# Tuning a minibinder against the ribonuclease VapC

The starting design is a 70-residue minibinder that lays its first helix across a largely helical face of the bacterial ribonuclease VapC, with loops gripping the edges. The structures are models, and every binding outcome is a computational estimate that has not been checked by measurement.

Target: MRRIFLDTSYLQALADERDDLHDRAVAVSESNGFYGGVTTEMVLTELLNALSNRGEYLWQVAIEIVEALRDDPNIEIIPQTTDQFENAIKFYQQRLDKGYSLTDCASMLVMKEQGLWEIMTYDRHFTQEGFNALLRDN

Starting design: MSRRYRLRFGFGAPPDEDDFRYSFPYKLLLRRFLRENGLEVEFLTPTEAILDEDQFRRFRRYVREYRRRR

Computed backbone of the complex, before any changes:
């Protein structure tokens, strides 16, 4: 089964119908058929933080997304570890000129380790590192 | 006894002809449908919902209209 990394921008776009990327996120999900998903606790933390002050509705939707991803047998959520955090910081420092977030760096390292090259994101930073950012190319 | 439909929302699918499987984004669409219509349904898990025949027919119409508007 094809596995695709799920980034914050994708999950956020799904959660909020007023997001400029909402329709694209849904359409790209449908056009790629069935696949398995990989994400990280750092991505889920970022999602929850992003939606925590946008009203009760989006707050509840963010929690429901996390619960649904945790319940789906085709979704792997990579737990946060000290080693992952420290390796992400090291990569972050090595790419100072690129302006990557720590979450981007952690995600890219997970993707390389897992052999994943496709990601549900709009973020061009992933394209710069040679990944296929599916929300940008469809 | 009214007919019940089990809808699954998620990633990956077994190779079968189950008409009641939806990709993950439609789980969030179900939440919107329920809220807008003042409806509640039983969830067996965070990704599996049980709808009666009227709820299912209305949800499928809602999905068709949602796709048309995009």
């Amino acid at each position: 089964m094809r596995r695709i990394f799920l980034d914050t921008s994708y999950l956020q776009a799904l959660a909020d119908e007023r997001d400029d990327l909402h329709d694209r996120a849904v359409a790209v999900s449908e056009s790629n058929g069935f696949y398995g998903g990989v994400t990280t606790e750092m991505v889920l933390t970022e999602l929850l933080n992003a939606l925590s002050n946008r009203g009760e509705y989006l707050w509840q939707v963010a929690i429901e997304i996390v619960e649904a991803l945790r319940d789906d047998p085709n979704i792997e959520i990579i737990p946060q570890t000290t080693d992952q955090f420290e390796n992400a910081i090291k990569f972050y420092q090595q790419r100072l000129d690129k302006g990557y977030s720590l979450t981007d760096c952690a995600s890219m390292l997970v993707m390389k380790e897992q052999g994943l090259w496709e990601i549900m994101t709009y973020d061009r930073h992933f394209t710069q590192e040679g990944f296929n950012a599916l929300l940008r190319d469809n | 006894m009214s007919r019940r439909y089990r809808l699954r929302f998620g990633f990956g699918a077994p190779p079968d002809e189950d008409d009641f499987r939806y990709s993950f984004p439609y789980k969030l669409l179900l939440r919107r449908f329920l809220r807008e219509n003042g409806l509640e349904v039983e969830f067996l898990t965070p990704t599996e919902a049980i709808l009666d025949e009227d709820q299912f027919r209305r949800f499928r119409r809602y999905v068709r209209e949602y796709r048309r508007r995009r």

Binder F24, P25 and L28 cover a hydrophobic patch around target L14, while binder F11 lies against target L6, Y35 and I75. Around them, binder R31, R32 and R70 form salt bridges with target E64, E17 and E30, respectively. Mutations always refer to the binder, and each mutant is built on and compared with the running best, initially the starting design.

## The loops and the central helix

G10S, T45S and P46G together leave predicted affinity about level. The new serine at 45 loses the hydrogen bond to target D71, but the glycine at 46 supplies one from its backbone, plausibly an even trade. The serine at 10 only grazes target D72, as glycine did. The starting design remains the running best.

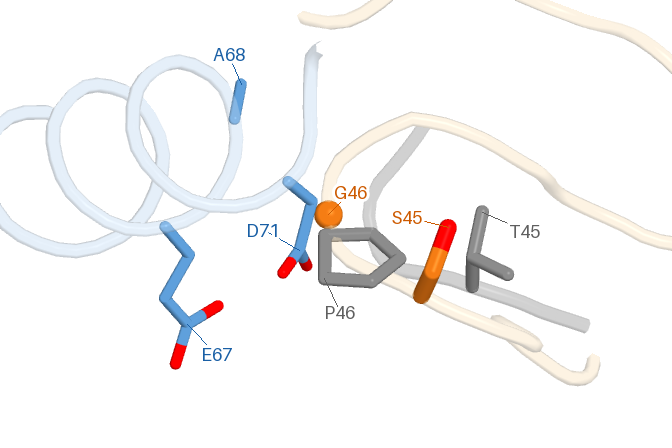
P46G and T45S near target E67, A68 and D71, with old side chains gray, new ones orange and target residues blue. Each close-up shows one of several predicted models, with close polar atoms joined by dashes; the description keeps to bonds found in a majority of the models.

With G10A, A13Q and Y26N, predicted affinity is far lower. The model cannot place this mutant reliably, so any explanation rests on the old contacts: binder A13 touched target F34, and binder Y26 both leaned on and hydrogen-bonded to target E30. The shorter asparagine may not do both jobs.

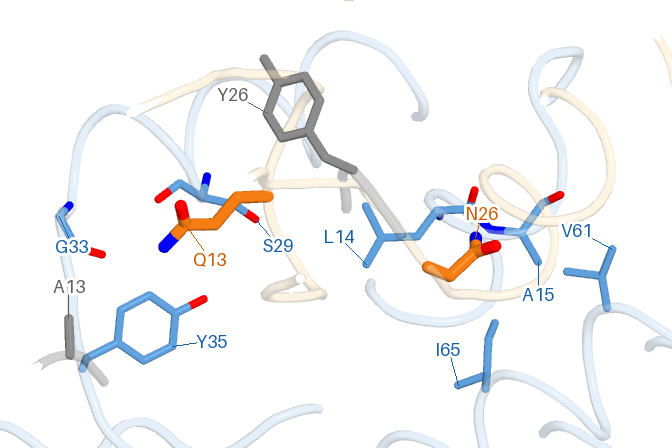
Y26N and A13Q overlaid on the earlier pose, with target L14, S29, G33 and Y35 among the residues shown.

The mutant carrying R21A, F24M and R31A scores below the running best. Binder F24 reached target L14, I65, A68 and L69, whereas methionine keeps only A68. Alanine at 31 gives up the salt bridge to target E64 and the hydrogen bond to Q60. Either loss could matter; position 21 has no lasting contact in either form.

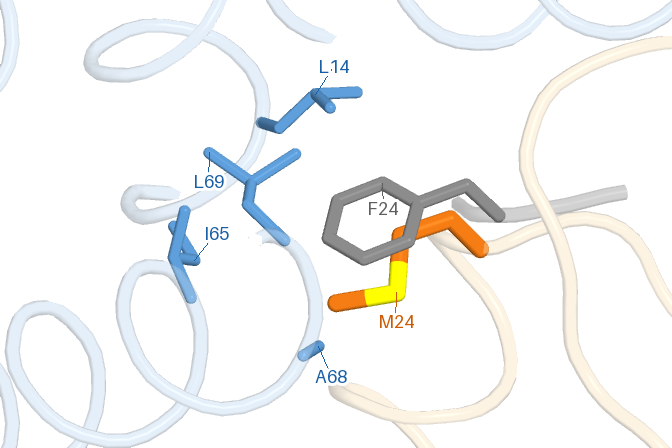
F24M beside target L14, I65, A68 and L69.

Combining T45S, P46G and T47V makes essentially no difference to the prediction. The hydrogen bonds from binder T45 and T47 to target D71 go, the glycine backbone makes its own, and valine rests against target A68, D71 and D72. This edge appears to accept either arrangement, and the running best is unchanged.

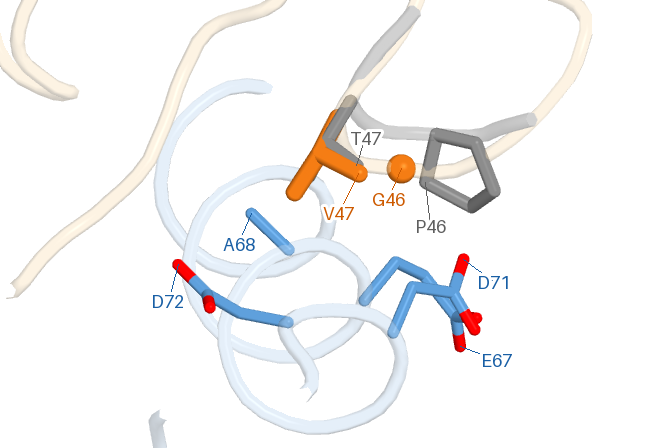
T47V and P46G next to target E67, A68, D71 and D72.

F24L, L28F and T47A come out behind in the prediction, with no dependable binding pose. Binder F24 and L28 shared target L14 and I65. Swapping them preserves hydrophobicity but moves the bulk, which may spoil the fit. Alanine at 47 also lacks the hydroxyl that suited target D71.

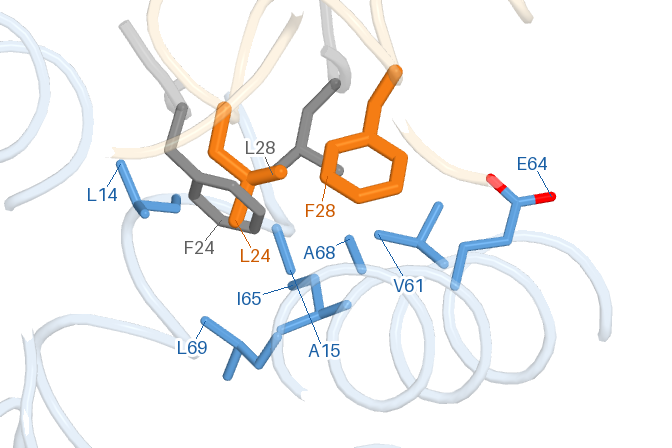
L28F and F24L among target L14, V61, I65, A68 and L69.

Predicted affinity is lower for P25D, R31K and R32H. Proline 25 sat against target L14, V26 and S29; aspartate keeps only V26 and brings a negative charge close to target E30. Lysine preserves the salt bridge to target E64, while histidine replaces the one to E17 with hydrogen bonds to E17 and Y57. The whole pose shifts, so the cause is hard to localize.

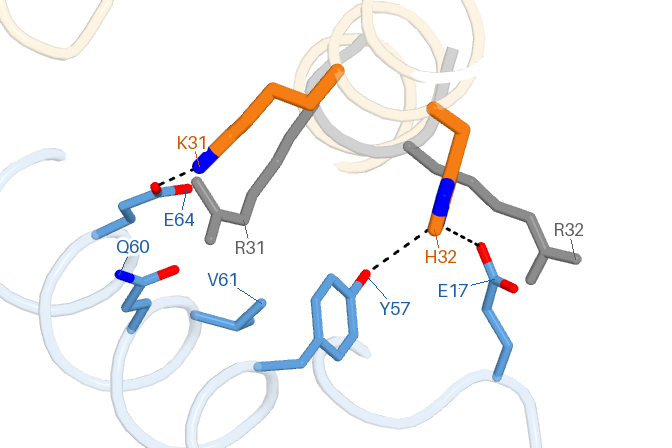
R32H and R31K facing target E17, Y57, Q60, V61 and E64.

The pair R21Y and F24H scores below the running best. Tyrosine only brushes target F34, and histidine just skims target I65 and A68. A smaller, more polar ring is probably a poor substitute for phenylalanine on this greasy patch.

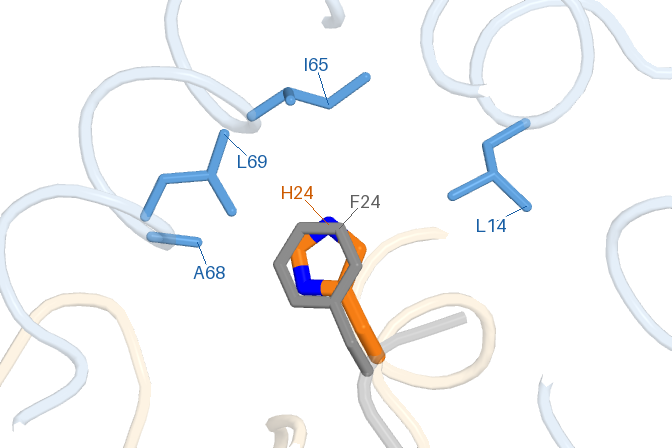
F24H with target L14, I65, A68 and L69.

## The position 11 pocket and the acidic rim

For F11A, A13V and P25Y, predicted affinity is lower and the pose is uncertain. Alanine would leave much of the pocket by target L6, Y35 and I75 empty, and tyrosine may crowd the space proline occupied beside target V26. Valine's effect near target F34 is unknown.

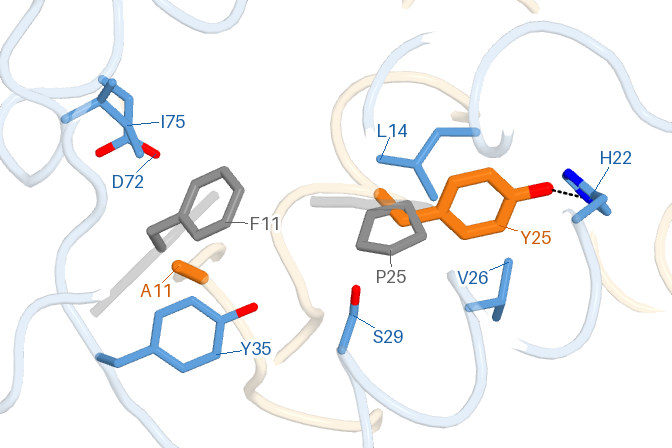
F11A and P25Y, shown with target L14, V26, S29, Y35 and I75.

F11W with R70Y comes out behind in the prediction. Tryptophan touches target Y35, L69 and I75, but loses L6 and the backbone hydrogen bonds to D72 and N74, suggesting that the larger ring seats differently. Tyrosine at 70 cannot keep the salt bridge to target E30.

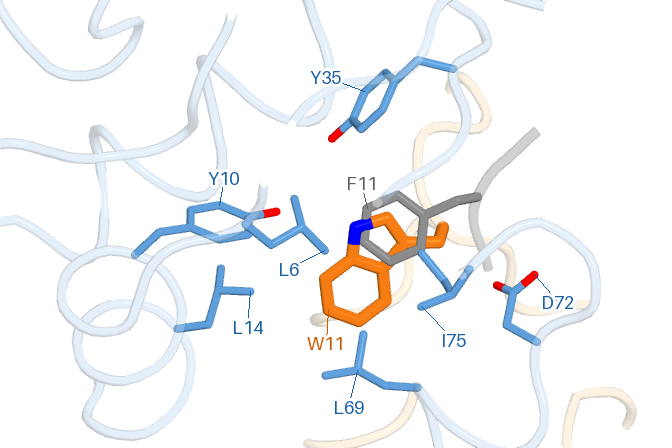
F11W amid target L6, Y35, L69, D72 and I75.

A mutant with S23N, R32N and R70N has lower predicted affinity. The salt bridges to target E17 and E30 both disappear. The asparagine at 32 hydrogen-bonds to target Y57, and the one at 23 barely reaches S29 and E30. Short, neutral side chains seem to offer this acidic rim less than arginine does.

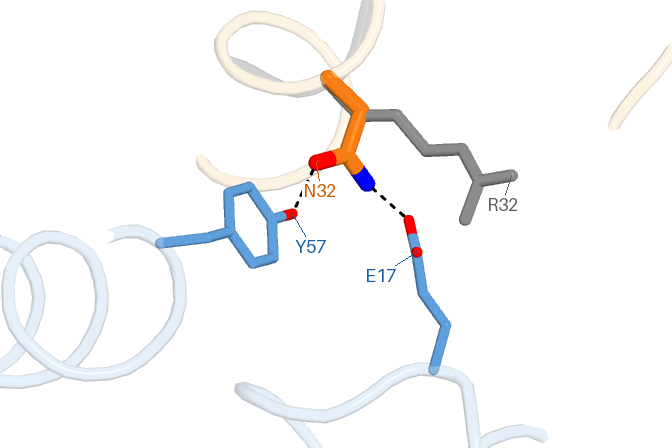
R32N near target E17 and Y57.

G10N, F11I and L28W score below the running best. Asparagine now meets target D72, and tryptophan spreads beyond target L14 and I65 to V61, E64 and A68. Isoleucine, however, loses target L6 and the backbone hydrogen bond to N74. Broader contact at 28 does not guarantee a better prediction, though the tryptophan's own effect is not isolated.

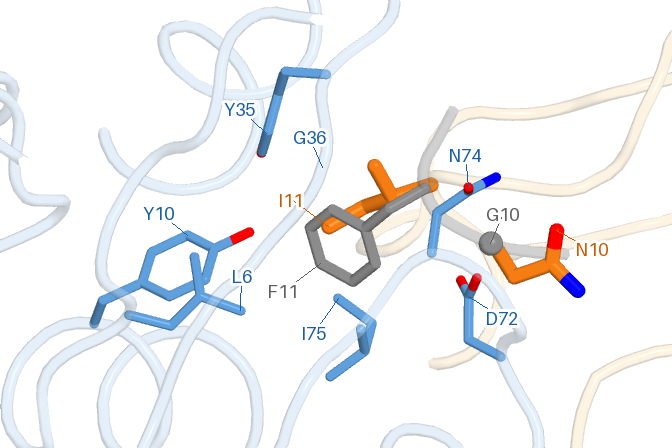
F11I and G10N with target L6, Y35, D72, N74 and I75.

F11K, G12S and R32W fall far behind in the prediction, and no trustworthy pose emerges. Lysine would put a charge in a hydrophobic pocket, serine may disturb the backbone pairing with target Y35, and tryptophan cannot form a salt bridge with target E17. Any of these could contribute.

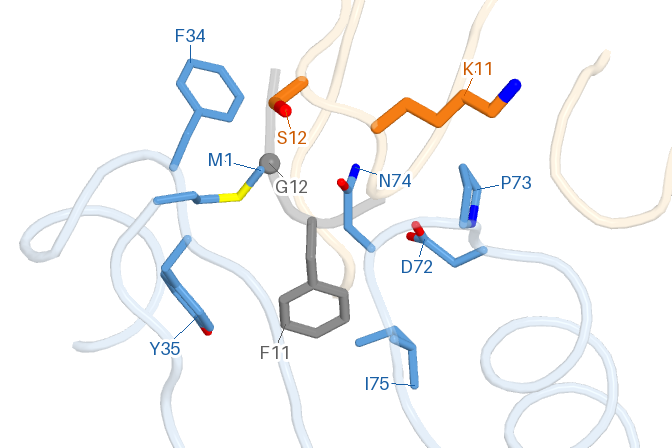
F11K and G12S superimposed on the earlier pose, near target F34, Y35, D72, N74 and I75.

With F11V and Y66D, predicted affinity is lower. Valine keeps target Y35 and I75 but misses L6, and the backbone hydrogen bonds to D72 and N74 are gone. Aspartate at 66 loses tyrosine's hydrogen bond to target H22. Both replacements may simply be too short.

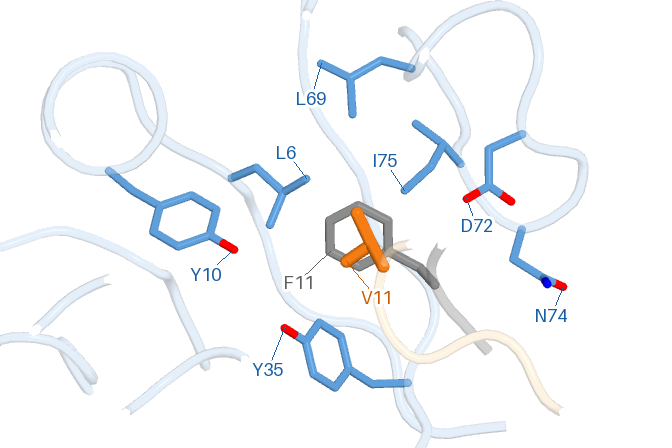
F11V beside target L6, Y35, D72, N74 and I75.

## The second helix and flanking loops

The combination of T47V, Y66I and R70N scores below the running best. Isoleucine loses the hydrogen bond to target H22, and asparagine trades target D23, V26 and the E30 salt bridge for contact with A27. Valine touches only target A68, but since T47V appeared in a neutral mutant, the other two mutations are likelier causes.

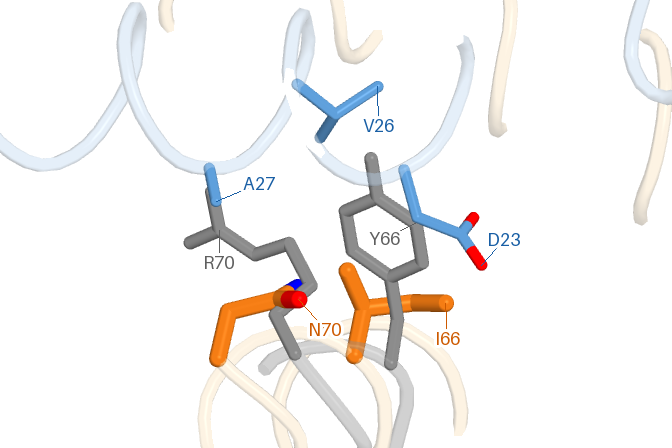
R70N and Y66I near target D23, V26 and A27, with the old binder overlaid on the new pose.

S23P and T45S come out far ahead in the prediction, and this mutant becomes the running best. Proline sits against target E30, which serine only grazed, while position 45 lets go of target D71. Binder F11 also picks up contact with target D72. These small changes hardly explain the size of the gain. Proline may stiffen the loop entering the first helix, and T45S has appeared in neutral mutants, so S23P is the likelier driver, although it is not tested alone.

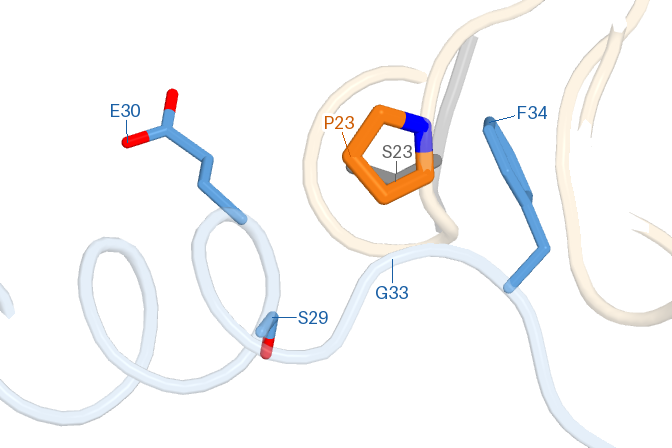
S23P alongside target S29, E30, G33 and F34.

On that background, K27G, P46G and T47V give higher predicted affinity and are carried forward. Glycine at 27 drops lysine's contact with target A68. Valine now covers A68, D71 and D72 on the target, where threonine reached only D72, and glycine at 46 hydrogen-bonds to D71 through its backbone. Binder G12 also gains a backbone hydrogen bond to target G33. P46G and T47V were part of a neutral mutant earlier, so the gain may depend on K27G or on the proline at 23.

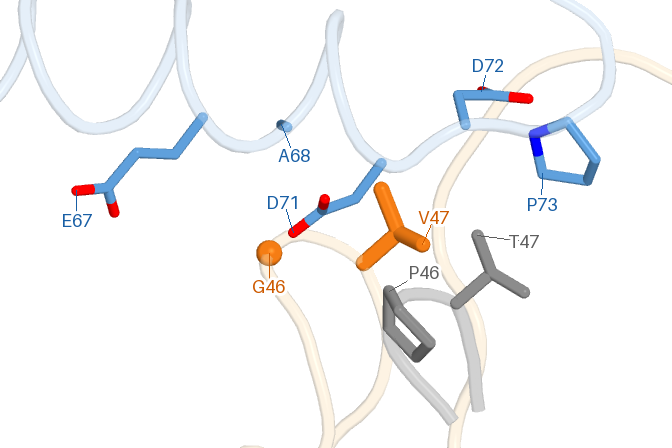
T47V and P46G against target E67, A68, D71, D72 and P73.

## What VapC wants from a binder

The best design overall carries S23P, K27G, T45S, P46G and T47V. It scores far above the start, and its interface is modelled with confidence.

Final design: MSRRYRLRFGFGAPPDEDDFRYPFPYGLLLRRFLRENGLEVEFLSGVEAILDEDQFRRFRRYVREYRRRR

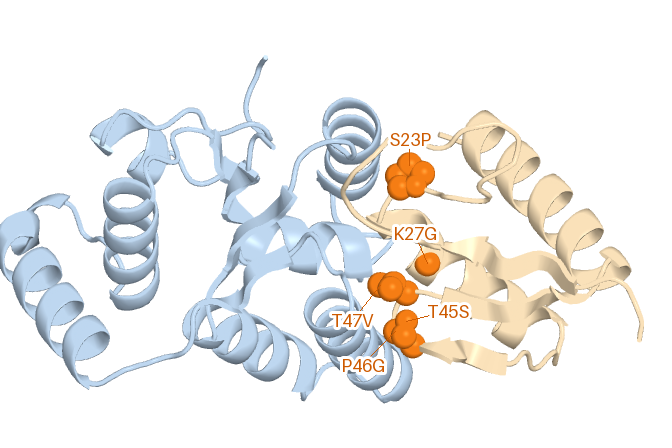
The final complex, with the target pale blue, the binder pale orange and side chains that differ from the start as orange spheres.

The predictions favor phenylalanine at binder position 11, reaching target L6, Y35 and I75, with glycine at 12 pairing along the target backbone. They also favor binder F24, P25 and L28 over the hydrophobic patch around target L14. Every mutant that changes one of these positions scores lower, though always alongside other mutations.

Around the rim, the models prefer arginines at 31, 32 and 70 for target E64, E17 and E30, and tyrosines at 26 and 66 for target E30 and H22. Proline at 23 accompanies the largest predicted gain. With it in place, the set of binder G27, S45, G46 and V47 is favored, the last three lying against target D71.

The predictions argue against resizing the aromatic anchors, putting polar or charged groups in their pockets, placing an acid near target E30, and neutralizing the rim arginines.